The starting design is a 91-residue helical minibinder that rests its first two helices against a CRM domain-containing protein from Myxococcales. Every structure and binding outcome here is computed, not measured.

Target sequence: MPLTGKERRHLRALGHHLEPVVIVGSSGVTEGVIAAVEQALNDHELIKVKINEGPEGRHEGADSIAEATGSELAQLLGRTALFFKRRKQQSRFEDILKGPHEPRPAPKQDEEKKPRRR

Starting design: GLSEDEYFEIFAHGLGPLKGNMEAQAYVLHFMSDNFEDTRRILEESKSEEEAFRRFEELARRYGMDVELAMAVFKEAYKEFRRLARERAAQ

Modelled complex:
Amino acid sequence: MPLTGKERRHLRALGHHLEPVVIVGSSGVTEGVIAAVEQALNDHELIKVKINEGPEGRHEGADSIAEATGSELAQLLGRTALFFKRRKQQSRFEDILKGPHEPRPAPKQDEEKKPRRR
Amino acid sequence: GLSEDEYFEIFAHGLGPLKGNMEAQAYVLHFMSDNFEDTRRILEESKSEEEAFRRFEELARRYGMDVELAMAVFKEAYKEFRRLARERAAQ
């Protein structure tokens, strides 16, 4: 399903401090790179890939990876591309992107069935 | 004033203390999203770092956030906010 603008914004923020887990070198976007990205997406759902190419090559490489892996390109910033693909089962990002299904917990109250000392 | 995109970039920078904890990062981001207007006012209206930190801490407590977690992120985000504000003043 396509990401909303809010979801993309959250993914970019969550990706800010990630380190690249796959590097596209001088051989470009090979089948080996695609396999590595597919594995990383399955493991983490949100990943960075460093693409060591010039501006046109980076854009083409990022688009190629997204197409080949069925992932979404959430950001291309400098040499770093942020990809997202939600797992069909056991996705971490179902809860992460939705947030709490309550408008956050009520102000800190006693734990259920445990009195607090005062 | 501070755009919503700039606001999220500031808090993206501020997530550094939570590196490696995606759930904690998301928890803070949802708080920031829910409290965009109040936080923007704190950033824009506070006359000092001390006032901004105090007002944000109060907001976090009122919202029911983990205050220590929220403050760790806000302090880093505040540094980035000040950097951006200085860039704009220099233009």

On the binder's first helix, E4 and D5 form salt bridges with target R9, while A12, H13 and G16 make backbone hydrogen bonds to target H17. In the following loop, binder K19 pairs with target E19. The second helix lays M22, A26 and L29 across a nonpolar patch formed by target A13, L14 and I96. Alongside, binder E23 pairs with target R92, and binder H30 hydrogen-bonds to the target's backbone.

Each round mutates the best design so far and is judged against it.

How should the D34N variant rank against the starting design?

Prediction: Above it, so the mutation stays. Neither side chain holds a steady target contact from this spot on helix 2, but the pose shifts. Removing a negative charge may help the binder settle differently, though no direct contact explains the gain.

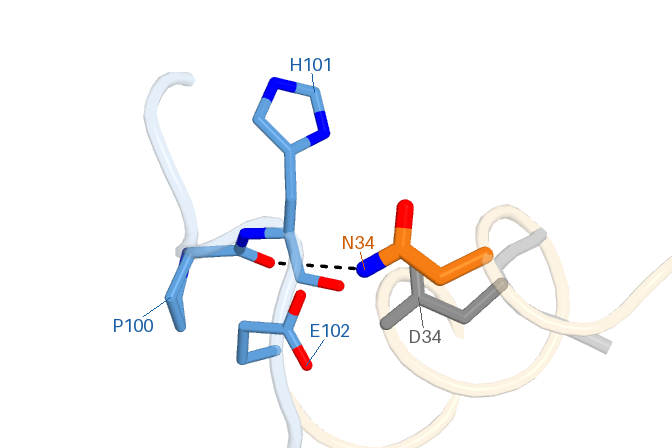
D34N with target P100, H101 and E102, showing the old side chain in gray, the new one in orange and target residues in blue. In every panel, a dashed line is a polar contact in that particular model; the discussion ignores those that don't recur across predictions.

If we introduce E68R, should we expect the binder to improve?

Prediction: Yes, improvement is expected, and E68R joins D34N. This helix 5 position lies away from the target, so the charge reversal presumably acts indirectly. The pose shifts, bringing binder L15 and A26 against target L14 and binder M22 against target L18, while binder F8 leaves target H10.

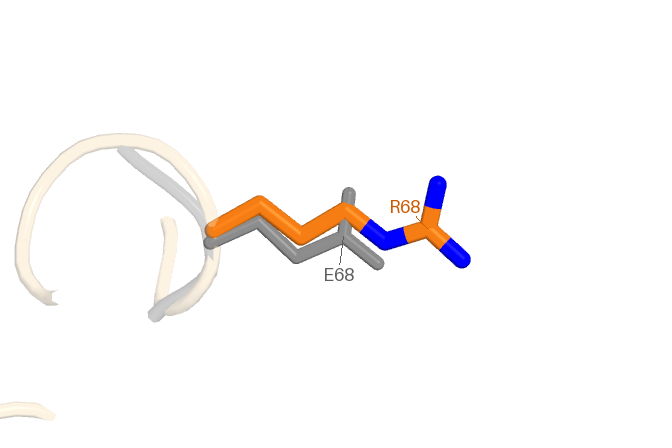
E68R, with the old binder laid onto the new pose and no target residue close enough to draw.

Is the A24L/R62A/M65E variant a weaker or stronger partner for the target?

Prediction: Much weaker, it appears, so it is dropped. Of these residues, only R62 on helix 4 has a steady contact, with target P107, and alanine loses it. Binder L15 and A26 also leave target L14. No single mutation can be blamed.

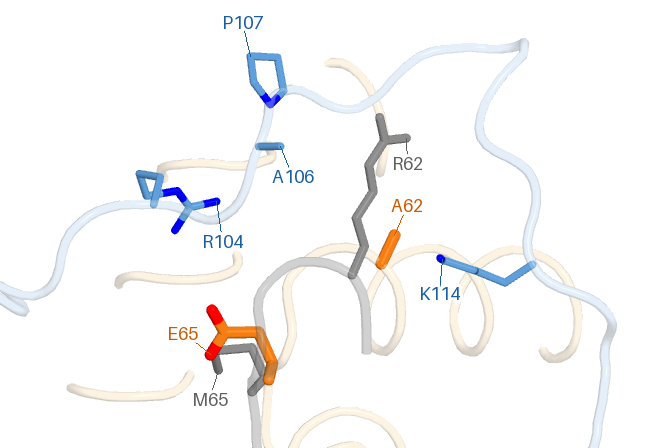
R62A and M65E, with target R104, A106, P107 and K114.

Is binding lost with A26E?

Prediction: Yes, modelled binding declines sharply, and alanine stays. Binder A26 nestles against target L14 and I96. Glutamate instead meets target F93 and forms a salt bridge with target R104. The pose shifts, breaking binder E23's salt bridge and binder H30's hydrogen bond to target I96. A larger, charged residue seems to fit this nonpolar spot poorly.

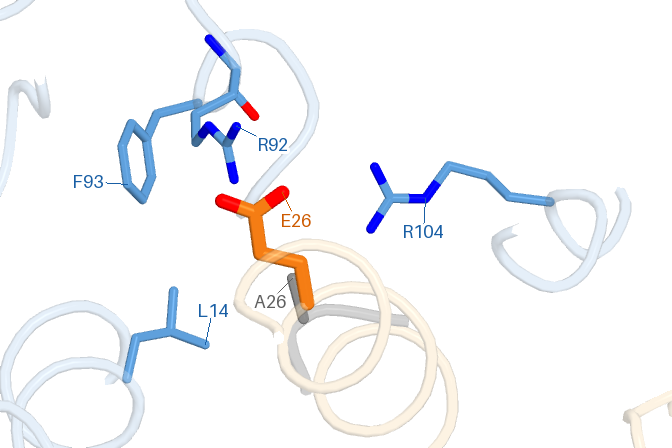
A26E with target L14, R92, F93 and R104, the old binder laid onto the new pose.

Is the binder worse after H13S than the best design so far?

Prediction: Yes, it is expected to bind worse, so histidine remains. Serine keeps the backbone hydrogen bond to target H17, leaving no obvious local cause. Binder L15 and A26 lose touch with target L14, which may contribute.

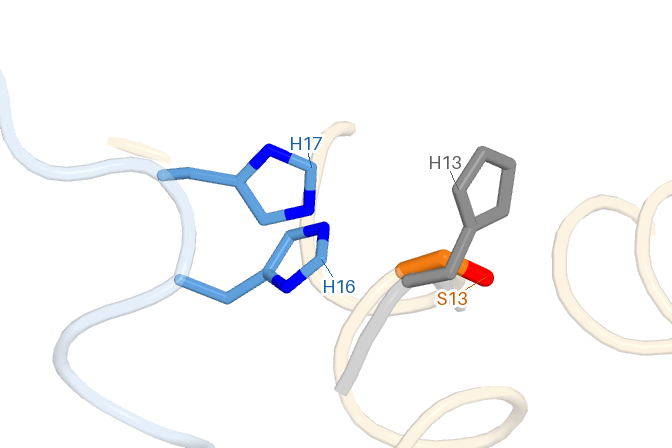
H13S, with target H16 and H17.

How should L2F/A12G/E76D rank against the best design so far?

Prediction: Above it, and all three mutations carry forward. Binder positions 2, in a loop, and 76, on helix 5, have no steady target contact before or after. Glycine at 12 gives up alanine's packing against target A13 and H16 but keeps the backbone hydrogen bond, and binder H13 now rests on target H16. Helix 1 may sit more snugly, though the credit cannot be divided.

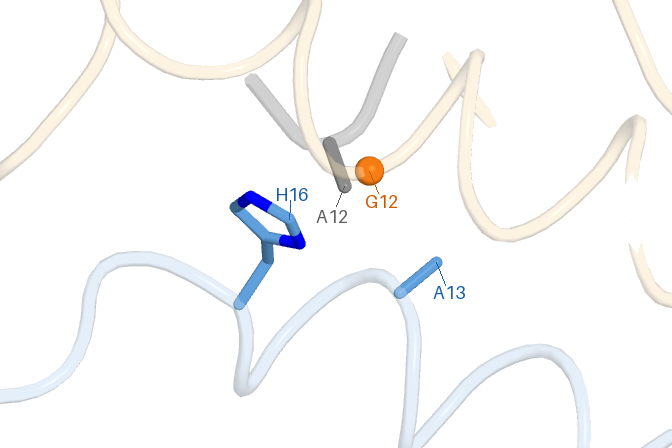
A12G, with target A13 and H16.

Does E23K make a weaker or stronger partner for the target?

Prediction: Weaker, it appears, so glutamate stays. Binder E23 pairs with target R92 and leans on target I96, and lysine does neither. Placing a positive charge near an arginine probably turns attraction into repulsion.

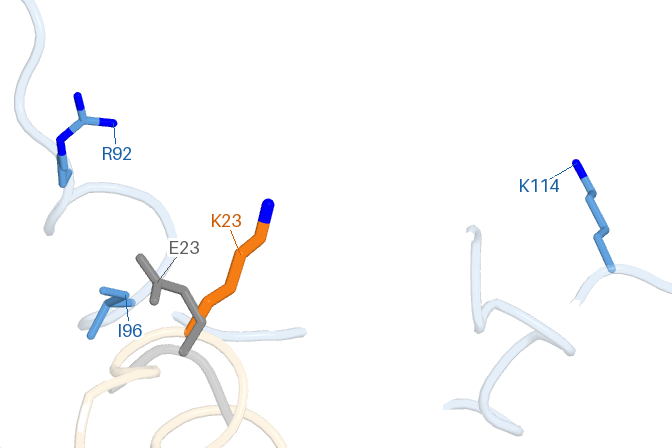
E23K, with target R92, I96 and K114.

Is binding lost with H30N?

Prediction: Yes, computed binding declines, and the mutation is set aside. Binder H30 fits against target H10, G99 and P100 while hydrogen-bonding to the backbone of target I96. Asparagine only grazes the target, and binder M22 loses target L46 and I96. A small amide seems unable to match the ring's reach and packing surface.

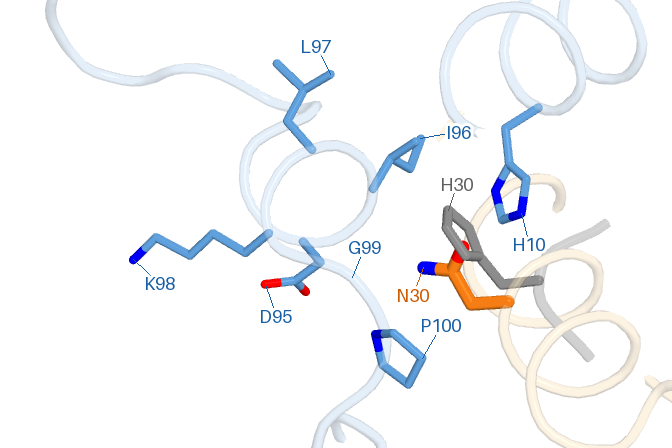
H30N, with target H10 and D95 through P100.

Is the binder worse after K19G/H30E/Y63G?

Prediction: Yes, it is expected to bind far worse, and nothing is kept. Glycine at 19 removes the salt bridge to target E19 and the packing against target H17. Glutamate at 30 merely brushes target H10, while glycine at 63, on helix 4, loses a faint contact with target P103 and R104. Any of these could contribute.

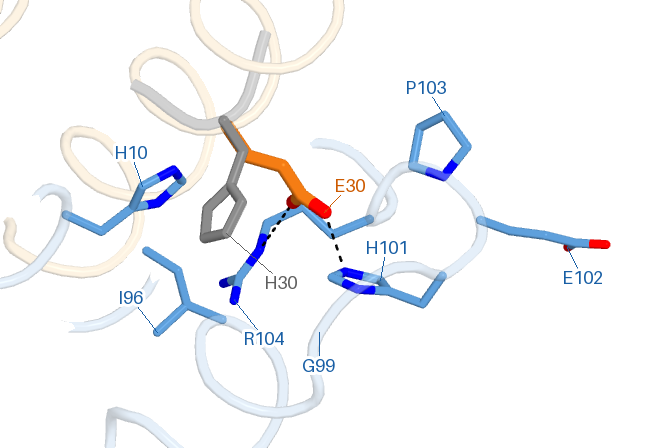
H30E, with target H10, I96, G99 and H101 through R104.

Where should K19Y/Q25M/L29K rank against the best design so far?

Prediction: Far below it, so the variant is discarded. It cannot be placed reliably on the target, leaving its new contacts unknown. Beforehand, binder K19 pairs with target E19, binder Q25 skims target L14, and binder L29 covers target H10, A13 and L14. Burying a lysine there could be costly, as could losing the salt bridge, but this round isolates neither.

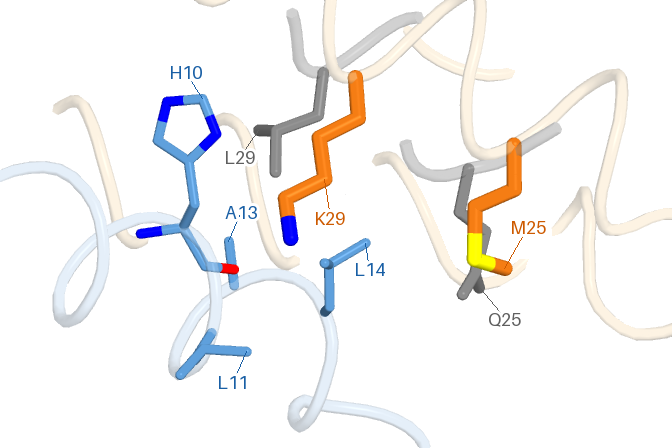
L29K and Q25M with target H10, L11, A13 and L14, the variant laid onto the earlier design's pose.

If we introduce E4D/A24G/Q25N, should we expect improvement?

Prediction: No, expect a steep decline, and none carries forward. The shorter aspartate at 4 keeps its charge but loses the salt bridge to target R9. Binder position 24 still has no steady contact, and 25 still just skims target L14. Glycine and asparagine both favor helices less than the residues they replace, so helix 2 may also suffer.

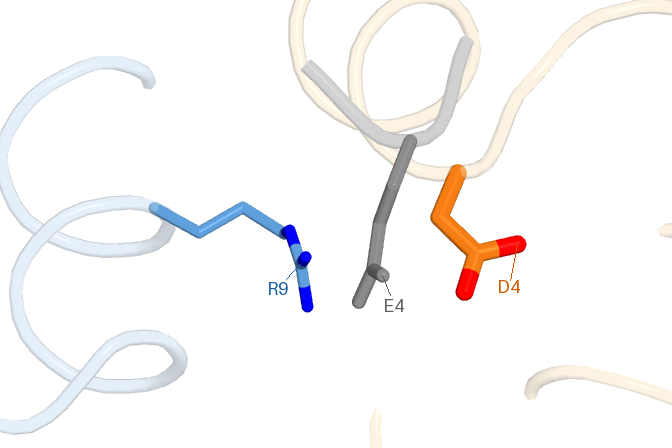
E4D, with target R9.

Is the M22Y variant a weaker or stronger partner?

Prediction: Much weaker, it appears, and methionine stays. Binder M22 reaches into a hydrophobic pocket lined by target L14, L18, L46, F93 and I96. Tyrosine touches target L14, R92 and F93 but misses the rest. Its rigid, polar-tipped ring probably cannot follow the flexible methionine inside.

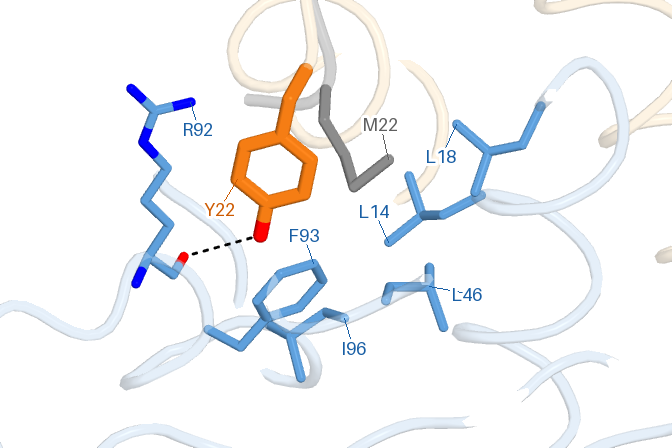
M22Y, with target L14, L18, L46, R92, F93 and I96.

Is binding lost with E9M/Y27Q/S33A?

Prediction: Yes, modelled binding declines, so the set is dropped. Binder position 9, on helix 1, is peripheral either way. On helix 2, glutamine at 27 loses a light touch on target P100, and alanine at 33 cannot make serine's hydrogen bond to target H10. Binder M22 also loses much of its pocket, so the cause may be shared.

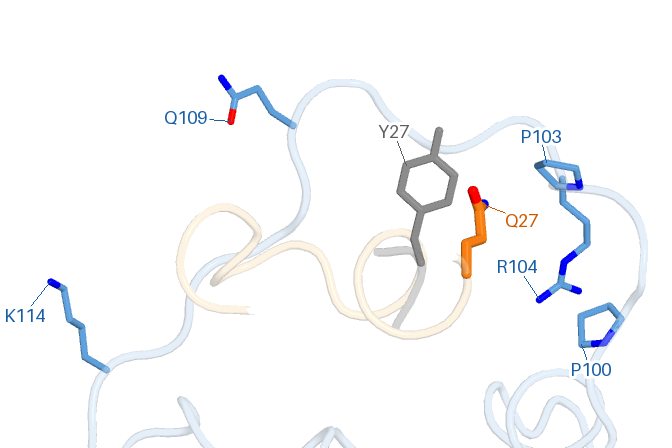
Y27Q, with target P100, P103, R104, Q109 and K114.

Is the binder worse after S33D?

Prediction: No, it is expected to bind about the same, and serine stays. Aspartate keeps the hydrogen bond to target H10, presses against that residue and adds a salt bridge to target R9. The cost of stripping water from the charges may cancel the benefit.

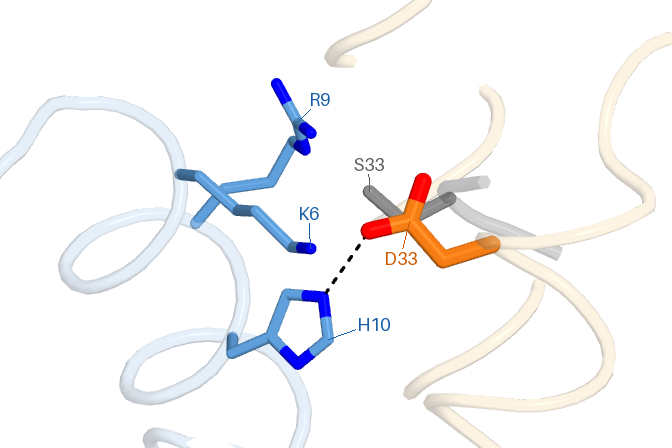
S33D, with target K6, R9 and H10.

How should H30Q rank against the best design so far?

Prediction: Below it, so histidine is retained. Glutamine hydrogen-bonds to the backbone of target G99 instead of I96 and lacks the ring's packing. As with H30N, binder M22 loses target L46 and I96. A hydrogen bond alone is apparently not enough here.

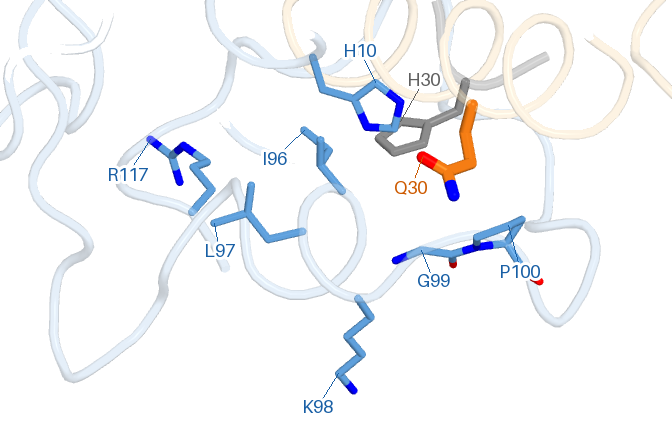
H30Q, with target H10, I96 through P100, and R117.

If we introduce D5N/Y27H/H30D, should we expect the binder to improve?

Prediction: No, expect a large decline, and the variant is set aside. Neutral asparagine at 5 loses the salt bridges to target R9 and R12. Histidine at 27 has no steady contact, and aspartate at 30 only grazes target H101. The pose shifts and binder E9 pairs with target R12, which apparently cannot offset the combined losses.

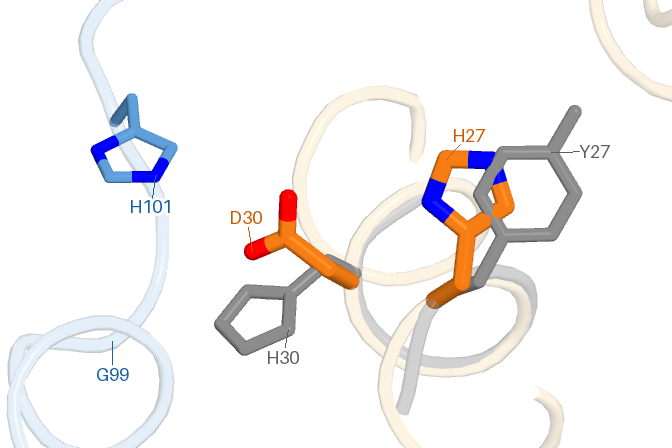
H30D and Y27H with target G99 and H101, the old binder laid onto the new pose.

The best design overall is L2F/A12G/D34N/E68R/E76D, from round six. It is predicted to bind far better than the start, with a confidently modelled interface.

Final design: GFSEDEYFEIFGHGLGPLKGNMEAQAYVLHFMSNNFEDTRRILEESKSEEEAFRRFEELARRYGMDVRLAMAVFKDAYKEFRRLARERAAQ

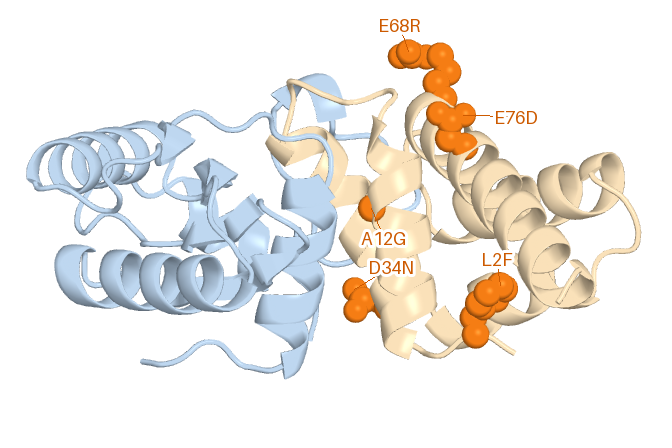
The final complex, with the target in pale blue, the binder in pale orange and side chains that differ from the start as orange spheres.

So what does this target want from a binder? The predictions favor a nonpolar center on helix 2, with a flexible methionine at 22 for the target's pocket and a small alanine at 26 against target I96. Beside these, they favor glutamate at 23 facing target R92, and histidine at 30, which supplies both packing and a hydrogen bond to the target's backbone. On helix 1, histidine at 13 fares better than serine. Single mutations support each of these choices.

Evidence from combined mutations is less certain, but it points to keeping binder E4 and D5 near the target's arginines, binder K19 opposite target E19, and binder L29 on the nonpolar patch. Glycine at binder position 12 is compatible with the backbone bonding to target H17. At 33, serine and aspartate both hydrogen-bond to target H10 and fare alike.

The changes to avoid are a tyrosine at 22, a positive charge at 23, a glutamate at 26 and an amide in place of the ring at 30. An extra salt bridge does not guarantee an improvement. The predicted gains come from rounds that leave the central side chains intact and mostly change residues with no steady target contact, probably by adjusting how the binder sits.